A site made of a strand edge and a neighbouring helix poses a mixed chemical problem: the strand offers backbone groups for hydrogen bonding, while the surface beside it intermingles hydrophobic and charged side chains. The target here, a HotDog ACOT-type domain-containing protein, presented such a site to a 65-residue minibinder. All structures were generated computationally, and the effects on binding were predicted from them, not measured.

Target sequence: MRFLSRRLVMPNDLNYANALFGGRALEWIDEEAAMYAICQLGTNSLVTKHIGEISFESPALQGDIVEFGLEIKAVGKSSITVSCLVRNKATKKTICLADDIVFVQVDPVTRLPMPHGKNIELLKTQTEEELQTLNMLKSDQG

Starting binder: MKKKFSLDFDLLKKNPDKGAKDLEDQFAKNEEDRKAVESLLKEAKESGDPDEFFKSFVALLSIFV

Predicted complex (target, then binder):
Amino acid sequence: MRFLSRRLVMPNDLNYANALFGGRALEWIDEEAAMYAICQLGTNSLVTKHIGEISFESPALQGDIVEFGLEIKAVGKSSITVSCLVRNKATKKTICLADDIVFVQVDPVTRLPMPHGKNIELLKTQTEEELQTLNMLKSDQG
Amino acid sequence: MKKKFSLDFDLLKKNPDKGAKDLEDQFAKNEEDRKAVESLLKEAKESGDPDEFFKSFVALLSIFV
């Protein structure tokens, strides 16, 4: 699981009990998971099939820094399943967990599921090749 | 606190009435809560639009969680 992003809990994010709104956390989880899925699959033609199951374990308070841990759980023919853990950065205490967020690649015209051509092993290989290409380009600028 | 919540977009697209009932069952503890949840879901259920259901899910989590 990789913690790739962080947000500061601000006054606009709080409910009447001065804790992060559950719906605000969901909006952040959806954004972070979608960006991760887009980057992993190399496409923005995704639809959300399922969000959940979401559990809320502890409150986040004003001034807390929350961090988003993302992990690929499964890669289907047209789908990718990710989990998102939201935790307090300082204490490592879990704020909420979304276990199975499922995205499906679709044809932008027909909106029908469309194979993305990835699997977990291919995603590892593509990441290694992208890093190797970037290192080669930096060397050419000498 | 230990309750788990979910939104199934395939169910909502296929049958908005059933999708709305699923959300009601997740959030409503009594008849008063059920009426409030039904009111929040009215526009989404009438439109059948997944984006409206997502907005309603955000609101439900903010009110009941």

In the starting model, binder Phe5, Leu7 and Phe9 paired through their backbones with target Ile54, Ile51 and Lys49, respectively. The binder's fourth helix laid Phe54, Phe57, Val58, Leu61 and Ser62 against the target helix and nearby residues. Each trial applied its swaps to the current lead, initially this design.

Trial 1 combined D8E and F54V and was predicted to be strongly deleterious. Binder Asp8 had only grazed target Lys49 and His50, whereas binder Phe54 had spanned helix and strand, touching target Leu26, Asp30 and Ile51. The variant could not be placed reliably. Valine is probably too short to fill that space, although the swaps were not tested separately.

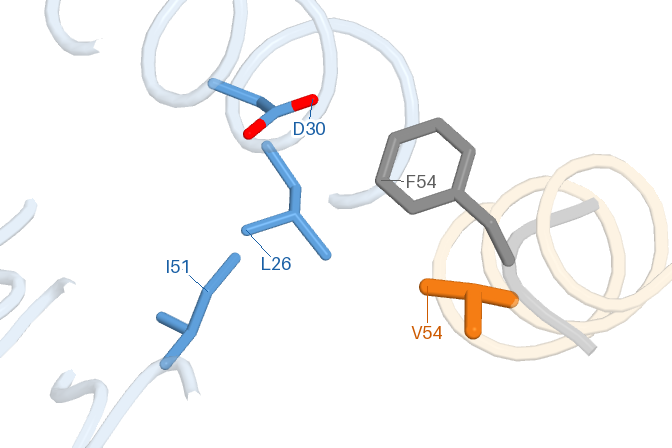
F54V beside target Leu26, Asp30 and Ile51, with the old side chain gray, the new one orange and target residues blue. Throughout, dashed lines are the polar contacts of just the one model drawn; the description keeps to bonds found in a majority of the models.

In trial 2, K3W, F5Y, L7Y and F54W were together predicted to be highly deleterious. No dependable binding geometry emerged. Binder Lys3 had been peripheral, but Phe5 and Leu7 had paired with the target strand, and Phe54 had rested against target Leu26 and Ile51. Enlarging all these side chains may have crowded the interface.

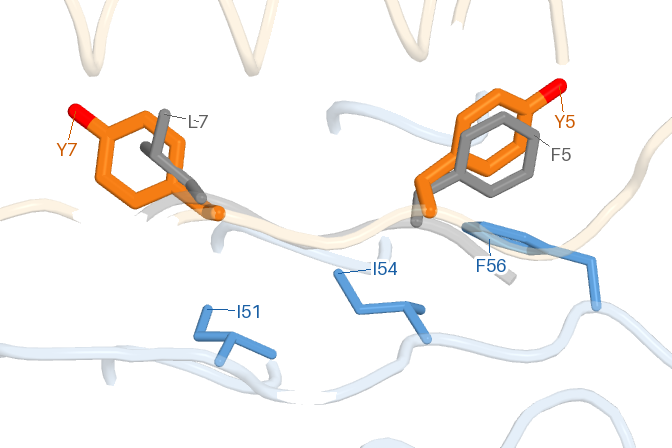
F5Y and L7Y with target Ile51, Ile54 and Phe56.

Trial 3 introduced K3R, L7I, F9L and E52V, a set predicted to be deleterious. Binder Ile7 kept its backbone pairing and added packing against target Ile51. Binder Leu9 retained the hydrogen bond to target Lys49 and contact with Thr48, but lost the phenylalanine's packing against Lys49 and Ile51. That loss seemed the likeliest cause, since binder position 3 remained marginal and position 52 stayed off the interface.

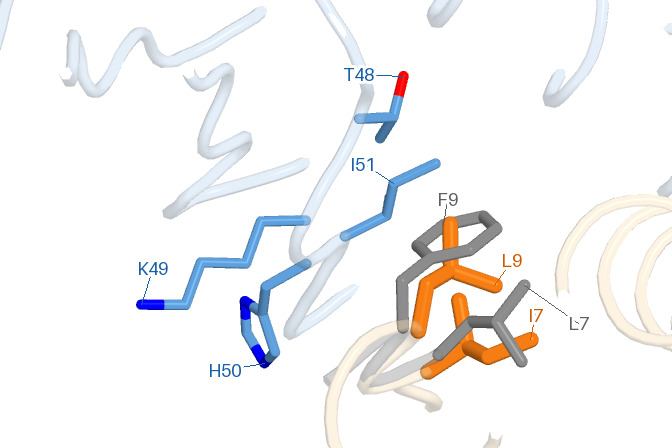
F9L and L7I along target Thr48, Lys49, His50 and Ile51.

For trial 4, with K4N, F5V, D8Y and L61Y, the prediction was strongly deleterious. Binder Lys4 had leaned on target Glu53, and binder Phe5 and Leu61 had shared target Phe56, with the leucine also meeting Gly22 and Leu26. Shrinking one partner of Phe56 while enlarging another could have spoiled this hydrophobic cluster, but the variant's placement was too uncertain to tell.

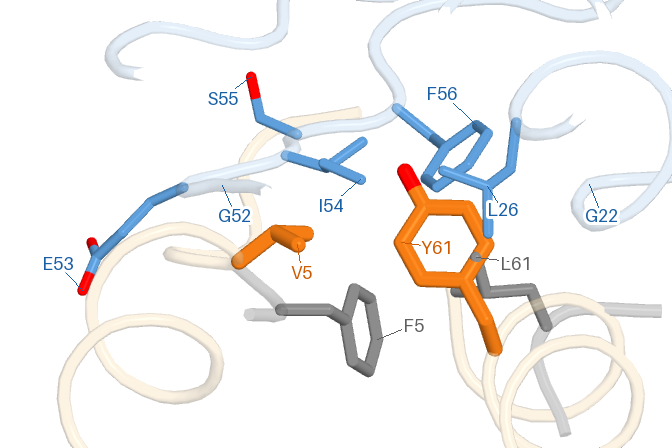
L61Y and F5V overlaid on the earlier design's pose, near target Gly22, Leu26, Ile54 and Phe56.

Trial 5 paired L7H with F9D and was predicted to be severely deleterious. The original binder residues had paired with target Ile51 and Lys49, with Phe9 also covering Thr48, and the variant gave no credible complex. Backbone hydrogen bonds benefit from being shielded from water, so polar replacements may have cost both packing and shelter for the strand pairing.

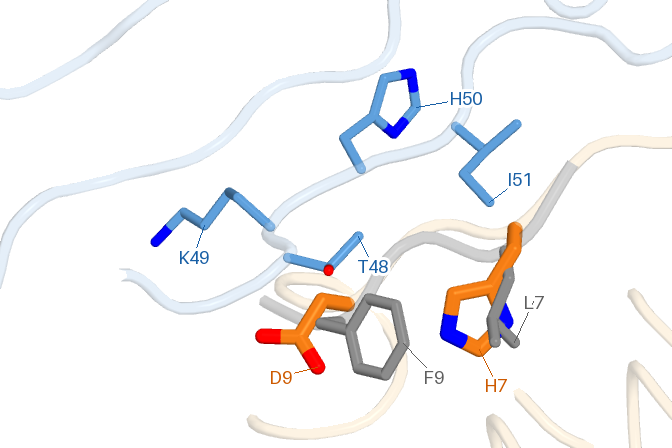
F9D and L7H beside target Thr48, Lys49, His50 and Ile51.

Trial 6, L7I with S62D, was predicted to be beneficial and became the current lead. Binder Ile7 again added packing against target Ile51, and its branched side chain is well suited to strands. Binder Asp62 preserved the serine's contact with target Phe21 and hydrogen bond to the Gly23 backbone, and also reached the Arg24 backbone. A carboxylate plausibly suits this spot because the start of a helix exposes amide NH groups. Binder Phe54 and Leu61 also picked up target Glu27 and Gly23, respectively. Neither swap could be credited alone.

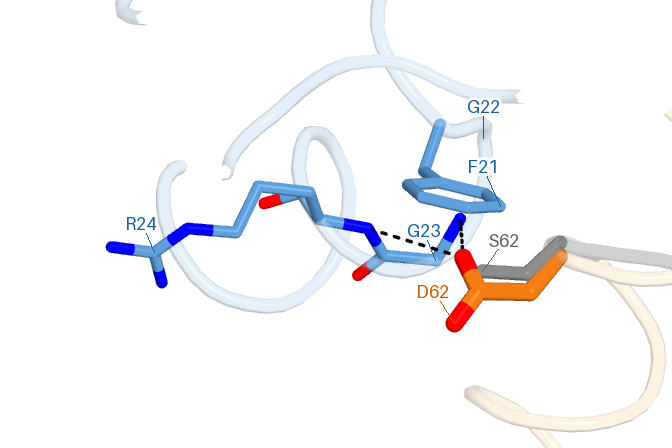
S62D with target Phe21, Gly22, Gly23 and Arg24.

The swaps of trial 7, D8S, F9Y, V58Y and V65Y, were predicted to be strongly deleterious. New hydrogen bonds did form, from binder Tyr58 to target Asp30 and from the backbone of binder Tyr65 to target Asn15 and Gly22. However, binder Tyr9 lost target Thr48 and Ile51, Ser8 only brushed target His50, and Asp10 no longer lay against target Lys49. Poorer packing along the strand apparently outweighed the added polar contacts.

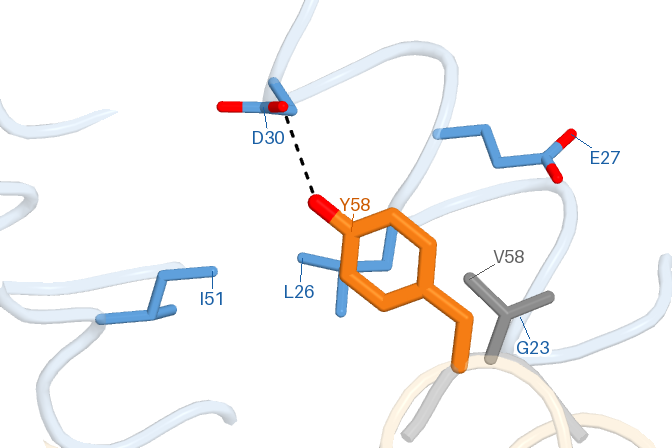
V58Y among target Gly23, Leu26, Glu27, Asp30 and Ile51.

Trial 8 made M1S, G19A, E43D and A59K, which were predicted to be beneficial and were all carried into the current lead. None of these binder positions consistently touched the target before or after. Elsewhere, binder Asp10 gained backbone pairing with target Lys49, while binder Ser6 lost contact with target Glu53. Alanine in place of glycine may have steadied the second helix, but the contacts gave no clear explanation.

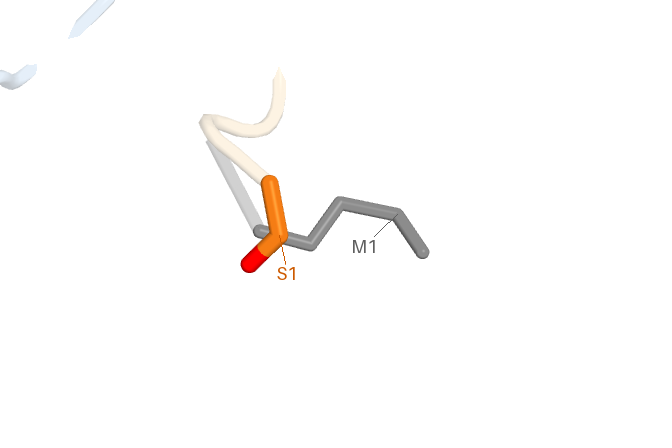
M1S, with no target residue near enough to draw.

Trial 9 tested K29N and L60I, and the pair was predicted to be highly deleterious. Neither binder Lys29, in a loop, nor Leu60, in the fourth helix, had made lasting contact with the target, yet the variant had no reliable bound arrangement. An effect on the binder's own fold was possible but was not shown.

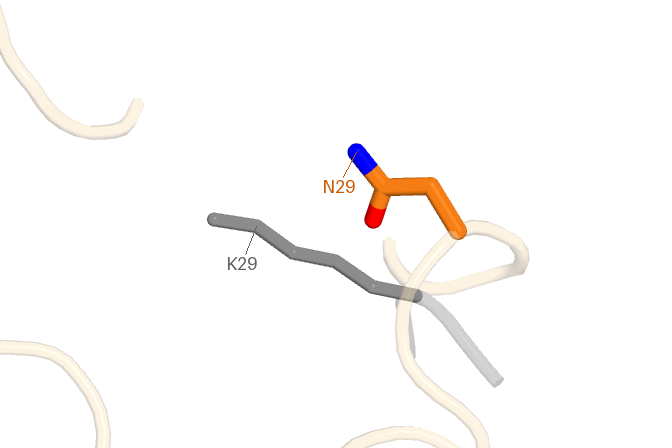
K29N overlaid on the earlier design's pose, with no target residue within drawing range.

K21E and V37I, in trial 10, were predicted to be strongly deleterious. These positions, in the binder's second and third helices, lacked steady target contacts in both designs. The interface contacts therefore left the result unexplained.

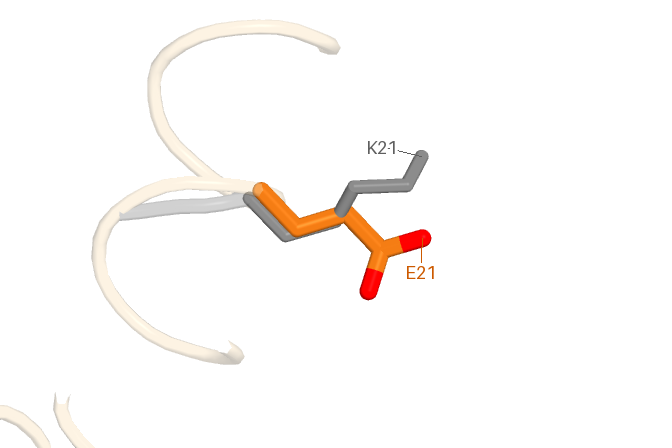
K21E, with no target residue close enough to show.

Trial 11 brought V37I and L60I together, with a predicted effect that was severely deleterious. Neither engaged the target, but contacts along the strand shifted: binder Phe5, Ser6 and Ile7 gained interactions with target Ile54, Gly52 and His50, respectively, while binder Asp10 lost its backbone pairing with target Lys49. Altered packing within the binder may have changed how it presented its strand.

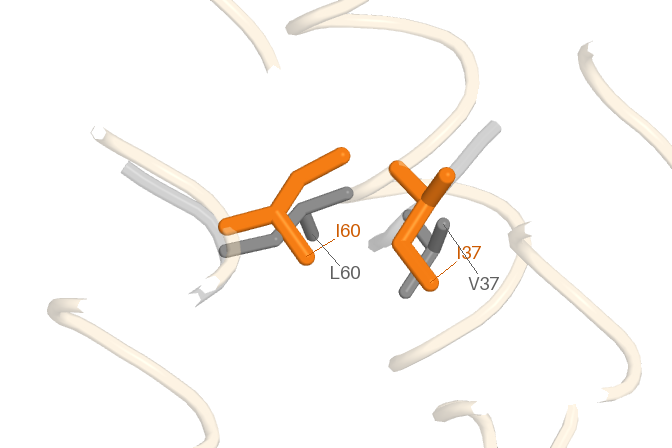
V37I and L60I, with no target residue near enough to appear.

In trial 12, the combination of F9Y and V58D was predicted to be strongly deleterious. Binder Phe9 had covered target Thr48, Lys49 and Ile51, and binder Val58 had sat against target Gly23 and Glu27. The variant could not be positioned with confidence. An aspartate beside Glu27 could be repelled, and Tyr9 had already accompanied lost packing in trial 7, so either swap might have contributed.

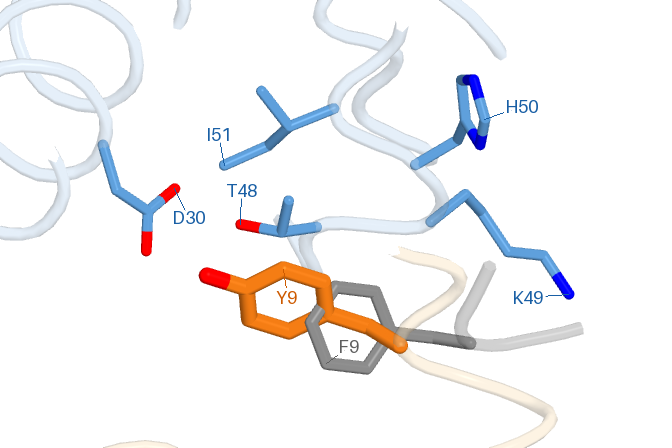
F9Y near target Asp30, Thr48, Lys49, His50 and Ile51.

Trial 13 consisted of L61M and D62G and was predicted to be highly deleterious. Binder Leu61 had nestled among target Gly22, Gly23, Leu26 and Phe56, of which methionine kept only Phe56. Binder Gly62 merely skimmed target Phe21 and Gly23, without the aspartate's hydrogen bond to the Gly23 backbone. Together, the swaps appeared to release the binder's hold on the start of the target helix.

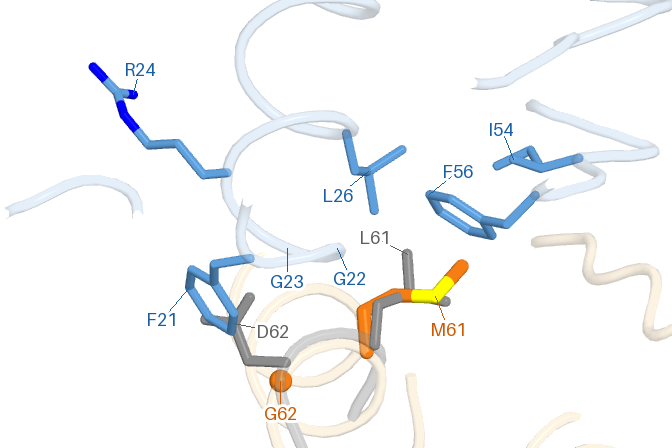
L61M and D62G with target Phe21, Gly22, Gly23, Leu26 and Phe56.

For F5I with F54K, in trial 14, the prediction was strongly deleterious. Binder Ile5 maintained backbone pairing with target Ile54 but lost the contact with Phe56. Binder Lys54 formed a salt bridge with target Asp30 in place of the ring's packing against Leu26, Glu27, Asp30 and Ile51. Binder Asp10 also lost its backbone bond to target Lys49. The new charge pair was probably poor compensation for the lost hydrophobic burial.

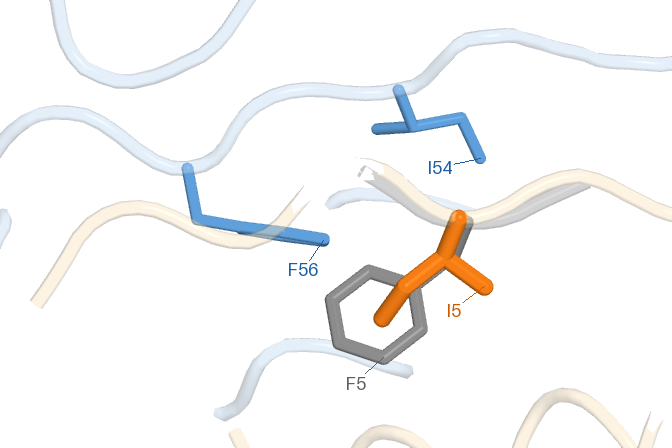
F5I beside target Ile54 and Phe56.

Trial 15 joined F54Y to V58F and was predicted to be severely deleterious. Binder Tyr54 hydrogen-bonded to target Asp30 and kept most of the old packing, apart from Glu27. Binder Phe58 met target Gly23 and Glu27, as valine had. Meanwhile, binder Leu61 lost target Gly23, and binder Asp10 lost its backbone bond to target Lys49, though small gains appeared elsewhere. The extra bulk may have nudged the binder out of its close fit.

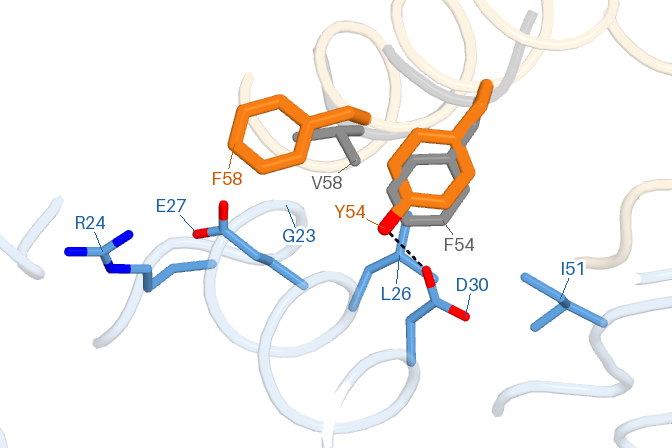
F54Y and V58F facing target Gly23, Leu26, Glu27, Asp30 and Ile51.

Trial 16 applied I7L, F9M, D10N and F57Y, together predicted to be strongly deleterious. Binder Leu7 still lay against target Ile51, but binder Met9 lost target Thr48 and Ile51, Asn10 lost backbone pairing with target Lys49, and Tyr57 lost target Ile54. New backbone hydrogen bonds from binder Leu7 to target His50 and from binder Lys3 to target Phe56 seemingly did not make up for these losses.

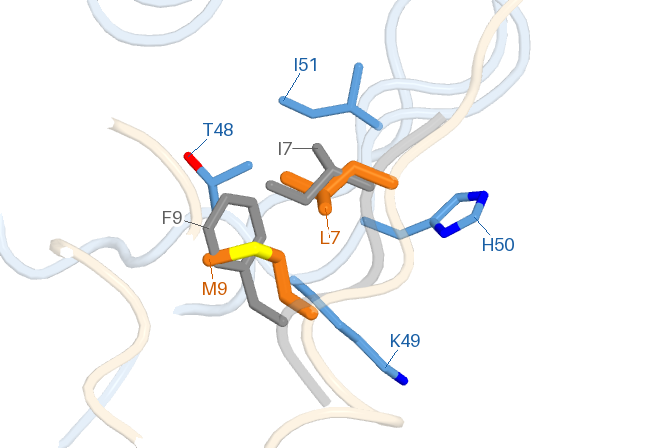
F9M and I7L along target Thr48, Lys49, His50 and Ile51.

The best design overall was that of trial 8, carrying M1S, L7I, G19A, E43D, A59K and S62D. It was predicted to be far better than the starting binder, and its interface was modelled with confidence.

Final binder: SKKKFSIDFDLLKKNPDKAAKDLEDQFAKNEEDRKAVESLLKDAKESGDPDEFFKSFVKLLDIFV

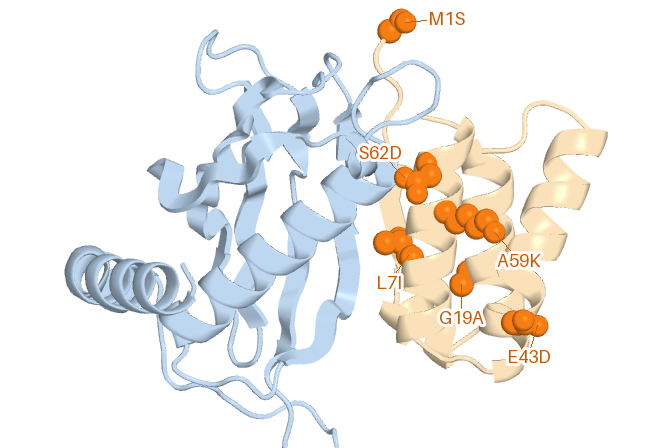
The whole final complex, with the target pale blue, the binder pale orange and side chains that differ from the start as orange spheres.

The predictions favored a binder that paired its backbone with target Ile54, Ile51 and Lys49 through positions 5, 7, 9 and 10, and covered that edge with hydrophobic side chains. The preferred combination placed binder Phe5 against target Phe56, Ile7 against target Ile51, and Phe9 across target Thr48, Lys49 and Ile51, with Asp10 beside that lysine. On the binder's fourth helix, they favored phenylalanines at 54 and 57 around target Leu26, a compact valine at 58, leucine at 61 between the target helix and Phe56, and aspartate at 62 as an acceptor for the target Gly23 backbone. The bond to target Arg24 did not persist in the final model.

The predictions disfavored variants that replaced binder Phe9 or Phe54, put aromatic bulk or negative charge at 58, or exchanged close packing for a polar contact with target Asp30. Even conservative swaps away from the interface, such as V37I with L60I, could be costly. Because every trial changed more than one residue, these preferences were inferred from combinations and were not established for any swap alone.